Our target was the small subunit of exodeoxyribonuclease 7 from Betaproteobacteria.

Target sequence: MAKTTKVSTSSQVSASSQPESFEAASAELENIVAAMEAGQMSLEASLTAYKRGAELLQYCQKQLQDAQQQVRILEADLLKNYTIPEVHDR

Starting minibinder sequence: MPRRRRRRRRRQRRALREQLRELKRKERRQRRIQEEIMEYLEKLLKARRRGGPPSPPRVAKRLEILDLIGQFANIEGRFIEVLIRSFDEFLRD

A model of the two together, with the target as the first chain:
């Protein structure tokens, strides 16, 4: 007997369900944007898409925060004259 | 014509105008972020050309991160633009 893959999101808590990855969030956001670009959305649907898209963007931005910090550190290392101080009071 | 419908419609349009103003502010900020990303990418590429071939692990990681940031900025910009158009269209009606 196959174990059921009950993959449906298990609860209403998923009303703002967290994406599983940056790629998943981006894919869902791409779908939202495409639906809105098609121009067949009511105002209510557009407001719902706005709310969900903002949640997805916030997730993506958080996922990128550490990466953005890493880029700044690596760039400072390359430039040599630009030491980014991790100081307490500068 | 019912007064309650007019008041509700007027309130809804006002809320939409406020959201539209916020979206236009976000759009300006988003454009600044995209410009900053492009500047970092150009600096990285120029520094690599002048310093000779960069060490592969650090450069590959940096390019990968910049690519992700660029993908994020692109989709965020498209989302904001589409929202602005949608809300502006509703306000025209």
């Amino acid at each position: 007997m196959a174990k059921t893959t009950k993959v449906s999101t298990s609860s209403q808590v998923s009303a703002s369900s967290q994406p599983e990855s940056f790629e998943a969030a981006s894919a869902e956001l791409e779908n939202i944007v495409a639906a809105m670009e098609a121009g067949q959305m009511s105002l209510e649907a557009s407001l719902t898409a706005y709310k969900r898209g903002a949640e997805l963007l916030q997730y993506c931005q958080k996922q990128l925060q550490d990466a953005q910090q890493q880029v700044r550190i690596l760039e400072a290392d390359l430039l040599k004259n630009y030491t980014i101080p991790e100081v307490h009071d500068r | 014509m019912p007064r309650r419908r007019r008041r509700r419609r007027r309130r809804q349009r006002r809320a939409l105008r406020e959201q539209l103003r916020e979206l236009k502010r976000k759009e300006r900020r988003q454009r600044r972020i995209q410009e900053e990303i492009m500047e970092y990418l150009e600096k990285l590429l120029k520094a690599r050309r002048r310093g000779g071939p960069p060490s592969p692990p650090r450069v590959a990681k940096r390019l990968e991160i910049l690519d992700l940031i660029g993908q994020f900025a692109n989709i965020e910009g498209r989302f904001i633009e589409v929202l602005i158009r949608s809300f502006d269209e509703f306000l025209r009606d």

Every structure and every effect on binding here was computed, so treat them as plausible guesses rather than measurements.

The first trial, I69K/F79L, was predicted to bind more tightly. Binder Lys69 still lay against target Leu64, as isoleucine had, and added a hydrogen bond to Gln68. The smaller Leu79 kept target Val33, Tyr50 and Gly53 but let go of Leu29 and Leu57. The binder also shifted, its Lys26 gaining a hydrogen bond to target Tyr50. Neither replacement could take sole credit, and both entered the parent sequence, our running best.

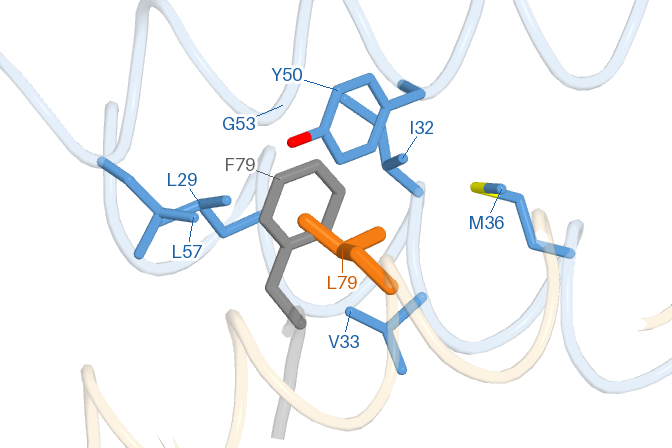
F79L, with the old side chain gray, the new one orange, and target residues including Val33, Tyr50 and Leu57 blue. Throughout, dashed lines are the polar contacts of just the one model drawn; some don't hold up in repeat predictions, and the text doesn't count them.

With K69L/R78L, the modelled interaction got weaker. Binder Leu69 touched target Gln68 without hydrogen bonding to it. Arg78 had rested on target Val33 and formed a salt bridge with Glu37, which Leu78 only grazed. Losing these polar contacts probably mattered, and the parent sequence stayed unchanged.

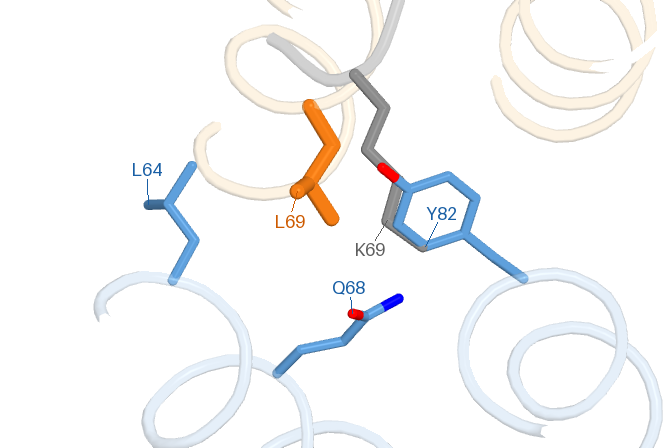
K69L beside target Leu64 and Gln68.

I80W/S86Q was strongly disfavored by the calculation. In the parent sequence, Ile80 leaned on target Tyr50 and Ser86 hydrogen bonded to target Ser46. Both replacements added bulk, so crowding was a possibility, but the variant could not be placed reliably enough to tell.

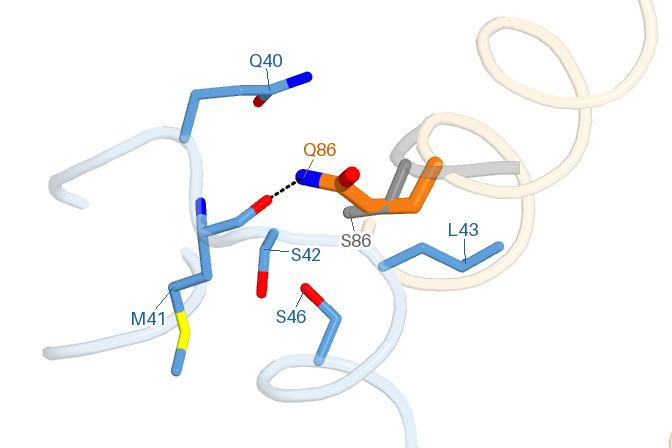
S86Q near target Met41, Leu43 and Ser46.

Next came A47E/V82A, and predicted binding became much tighter. Binder position 47 had no consistent target contact before or after. Ala82 met target Met36 and Glu37 just as valine had, while binder Phe72 gained target Ser26, Ile75 reached target Leu29, and Glu76 hydrogen bonded to target Gln61. Perhaps alanine, small and well suited to helices, let the binder's second helix settle better, although a contribution from Glu47 could not be excluded. Both replacements joined the parent sequence.

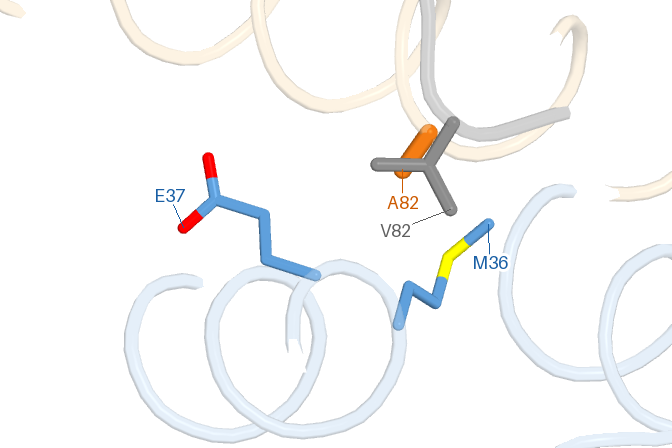
V82A beside target Met36 and Glu37.

R78Q/F90L was predicted to bind far more weakly. Glutamine lacked the charge that paired binder Arg78 with target Glu37, and leucine offered less surface than Phe90 had laid against target Leu43. With no trustworthy structure for the variant, those explanations remained guesses.

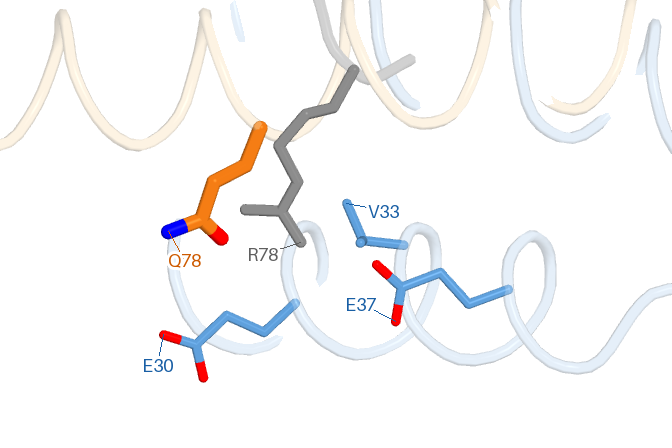
R78Q with target Glu30, Val33 and Glu37.

The calculation also strongly disfavored L79S/F87L. Binder Leu79 had sat among target Val33, Met36, Tyr50 and Gly53, and Phe87 against target Leu43 and Leu47. Now the binder docked differently, with a backbone hydrogen bond between its Ser79 and target Gln68, and its Leu87 beside target Glu75. Plausibly, a small polar serine could not hold the original hydrophobic patch.

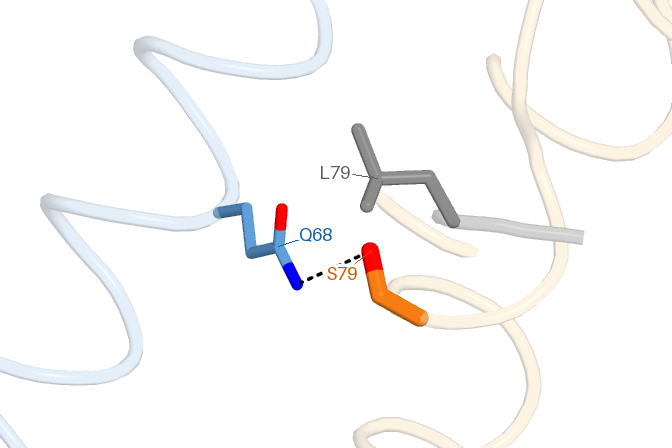
L79S near target Gln68, with the old binder laid onto the new pose.

In the K69Y/L83F trial, the modelled interaction got much weaker. Binder Tyr69 kept contacts much like lysine's, and Phe83 added target Met36 to leucine's Ser46, Leu47 and Tyr50. Nearby, though, binder Ile80 lost target Tyr50 and Phe87 lost target Leu47. The ring at 83 may have made room for itself at its neighbors' expense.

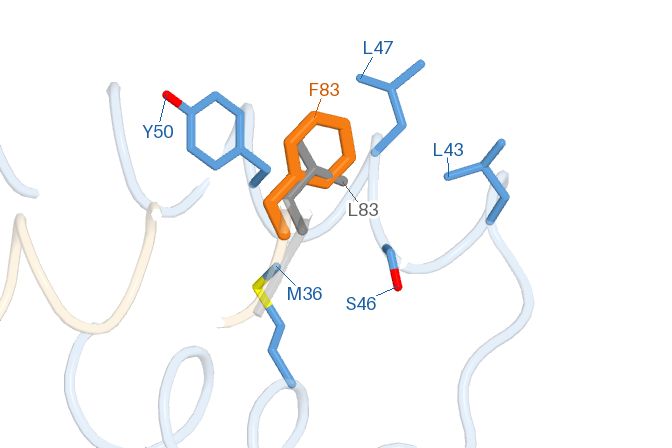
L83F among target Met36, Ser46, Leu47 and Tyr50.

For I75L/L79F, the prediction was again much weaker binding. Yet both side chains reached further: Leu75 added target Glu30 and Val33, and Phe79 added target Leu29, Ala49 and Leu57. Other contacts were reshuffled, with binder Arg58 leaving target Glu75 and binder Leu68 leaving target Leu64. The cause was unclear, but notice that touching more residues did not guarantee a better fit.

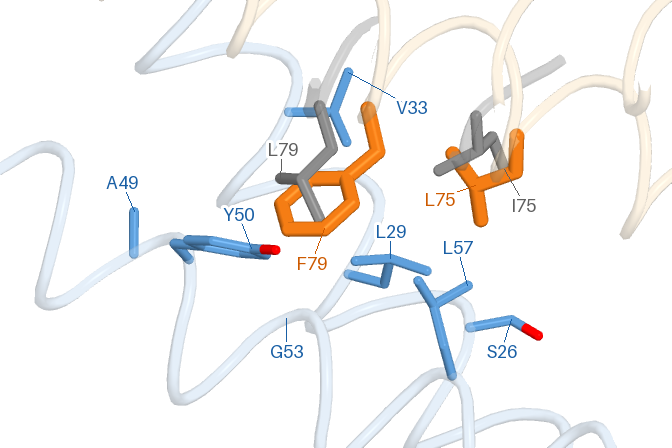
I75L/L79F with target Leu29, Val33, Tyr50 and Leu57.

I80K/A82V was heavily disfavored by the calculation. It put a charge where binder Ile80 had met target Tyr50, and restored the bulkier valine beside target Met36 and Glu37. No dependable arrangement of the complex emerged, and either replacement could have been responsible.

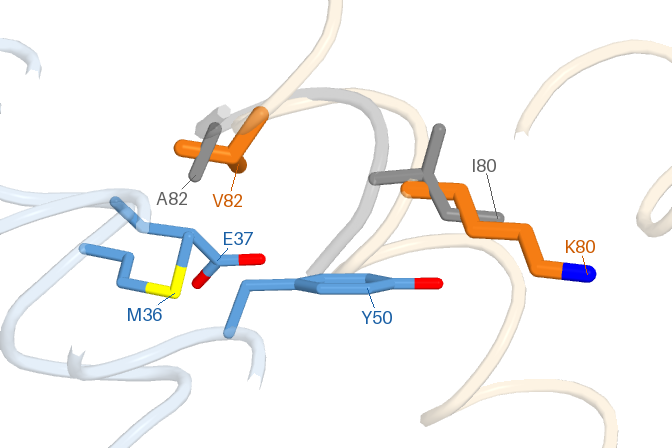
I80K/A82V near target Met36, Glu37 and Tyr50.

K69F/F90V left predicted binding about the same. Binder Phe69 lay against target Leu64 and Gln65 without lysine's hydrogen bonds, and Val90 still reached target Leu43. This suggested that neither those hydrogen bonds nor a ring at 90 was essential, and that the earlier K69L/R78L result may have owed more to losing arginine. The parent sequence was kept.

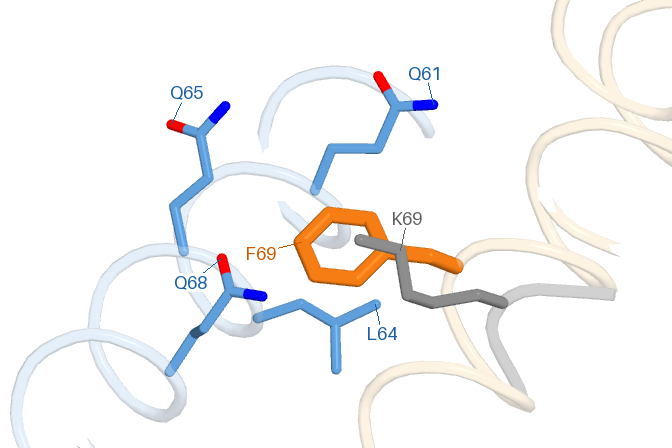
K69F beside target Leu64, Gln65 and Gln68.

With I80N/F87Y, the modelled interaction weakened. Binder Asn80 exchanged isoleucine's nonpolar contact with target Tyr50 for a hydrogen bond, while Tyr87 kept phenylalanine's partners, target Leu43 and Leu47. Polar groups pay a price for leaving water, and perhaps these largely hydrophobic surroundings did not repay it.

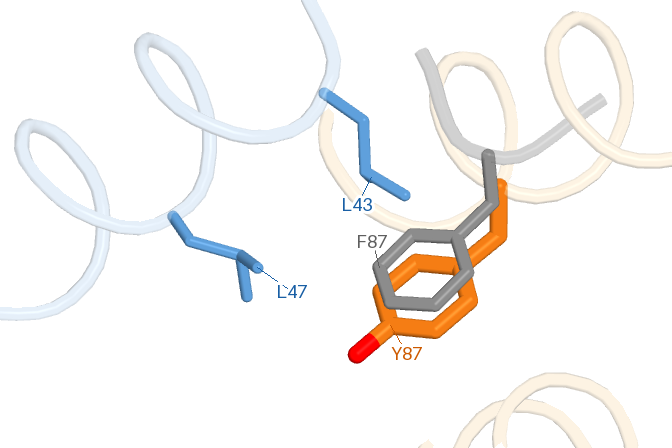
F87Y against target Leu43 and Leu47.

L79F/S86Q was predicted to bind much more weakly. Binder Phe79 added target Leu57, but Gln86 lost serine's hydrogen bond and merely brushed target Met41 and Ser46. The hydrogen bond from binder Glu76 to target Gln61 vanished too. Each replacement had already appeared in another disfavored pair, hinting that both sites preferred the smaller residue, though neither was tested alone.

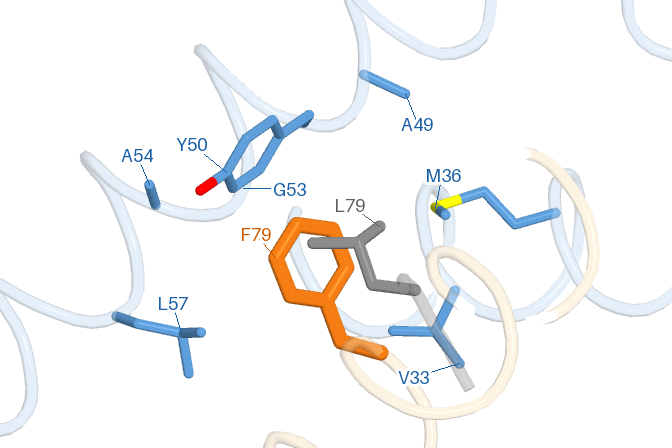
L79F among target Val33, Met36, Tyr50 and Leu57.

The E76V/L83I trial gave a far weaker modelled interaction. Valine could not reproduce the hydrogen bond between binder Glu76 and target Gln61, and isoleucine changed the shape that Leu83 had presented to target Ser46, Leu47 and Tyr50. Both newcomers branch close to the backbone, which can be awkward in a helix, but the binder's placement was too uncertain to establish a cause.

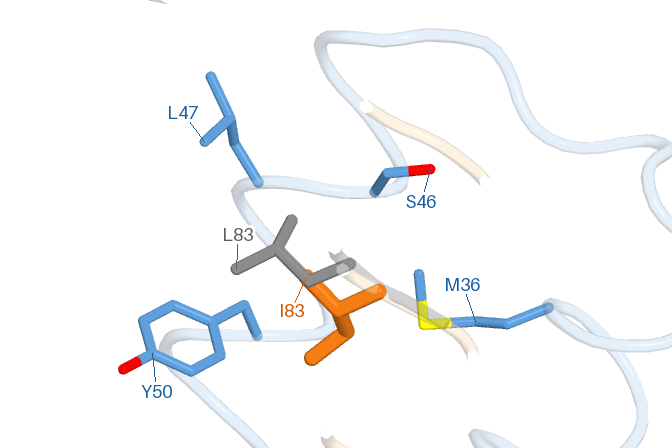
L83I with target Met36, Ser46, Leu47 and Tyr50.

The calculation disfavored K69R/R78Y. Binder Arg69 kept the hydrogen bond to target Gln68 but not the one to Gln65. Tyr78 still covered target Val33 and Glu37, with a hydrogen bond in place of the salt bridge. A neutral donor may have been an incomplete substitute for a positive charge.

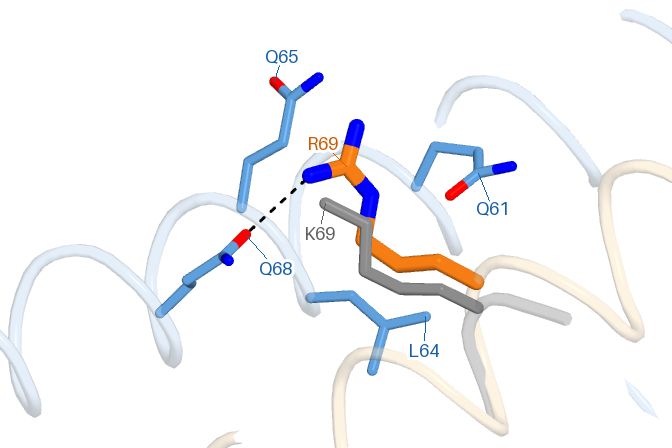
K69R near target Leu64, Gln65 and Gln68.

R78K/L83A made predicted binding much weaker. Binder Lys78 retained the charge and the contact with target Val33, yet formed no salt bridge to Glu37. Ala83 touched only target Tyr50, giving up Ser46 and Leu47. Arginine's reach, leucine's bulk, or both seemed to matter.

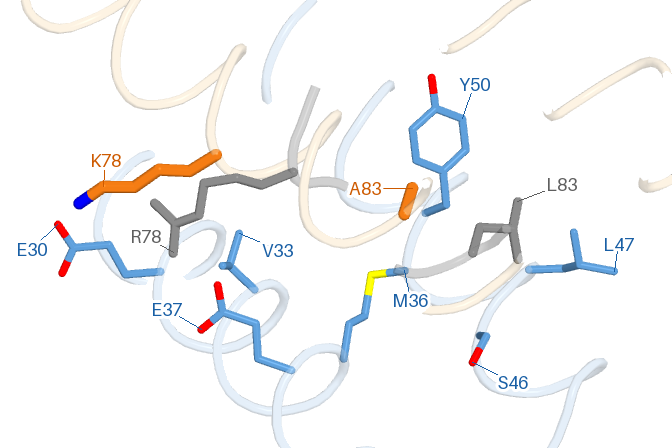
R78K/L83A with target Val33, Glu37, Ser46, Leu47 and Tyr50.

With L68V/F72L, the modelled interaction was essentially unchanged. Binder Val68 kept target Leu64 and added Phe22. Phe72 had spanned target Phe22, Ser26, Leu29, Leu57, Cys60 and Leu64, whereas Leu72 met just Cys60 and Gln61. The contacts did not explain why this cost so little, and the parent sequence stood.

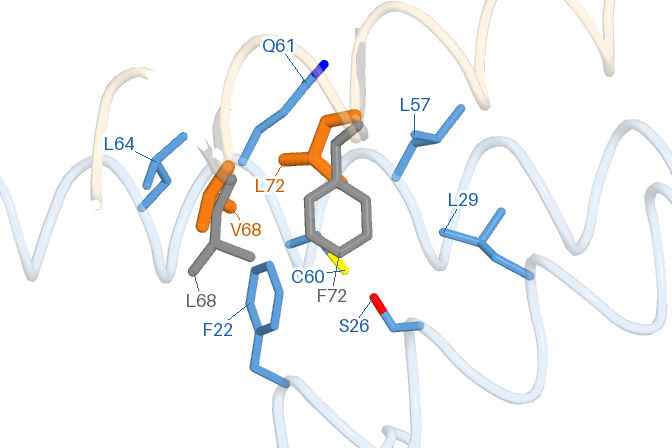
L68V/F72L among target Phe22, Leu29, Cys60, Gln61 and Leu64.

So the best design carried A47E/I69K/F79L/V82A. Its interface was modelled with confidence, and it was predicted to bind far more tightly than the starting minibinder.

Final sequence: MPRRRRRRRRRQRRALREQLRELKRKERRQRRIQEEIMEYLEKLLKERRRGGPPSPPRVAKRLEILDLKGQFANIEGRLIEALIRSFDEFLRD

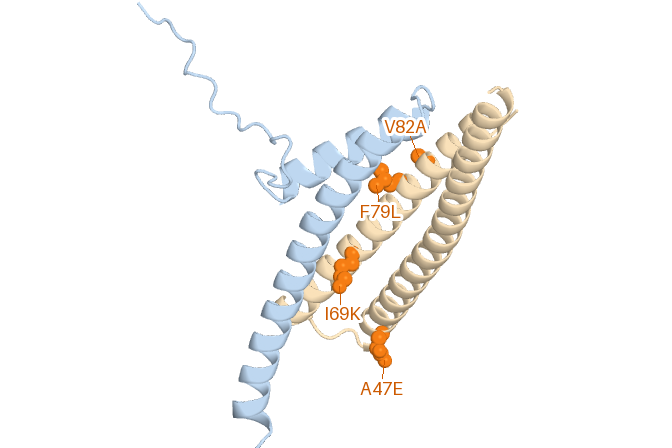
The whole final complex, with the target pale blue, the binder pale orange, and side chains that differ from the start as orange spheres.

What, then, did this target want? Remember that replacements came in pairs, so each preference was an inference. The predictions favored a binder helix with a hydrophobic face of well-matched sizes: Leu79, Ile80 and Leu83 around target Tyr50, a small Ala82 against target Met36 and Glu37, and Phe87 on target Leu43 and Leu47. Alongside that face, they favored polar pairings of binder Arg78 with target Glu37, Glu76 with target Gln61, and a compact Ser86 with target Ser46.

There was more latitude elsewhere in the binder. In the pairs tried, position 69 accepted lysine or phenylalanine, and positions 68, 72 and 90 tolerated smaller hydrophobic residues. The changes to avoid, by these predictions, were replacing Arg78, adding bulk at 79, 82 or 86, reshaping Leu83, and putting polar or oversized side chains against target Tyr50.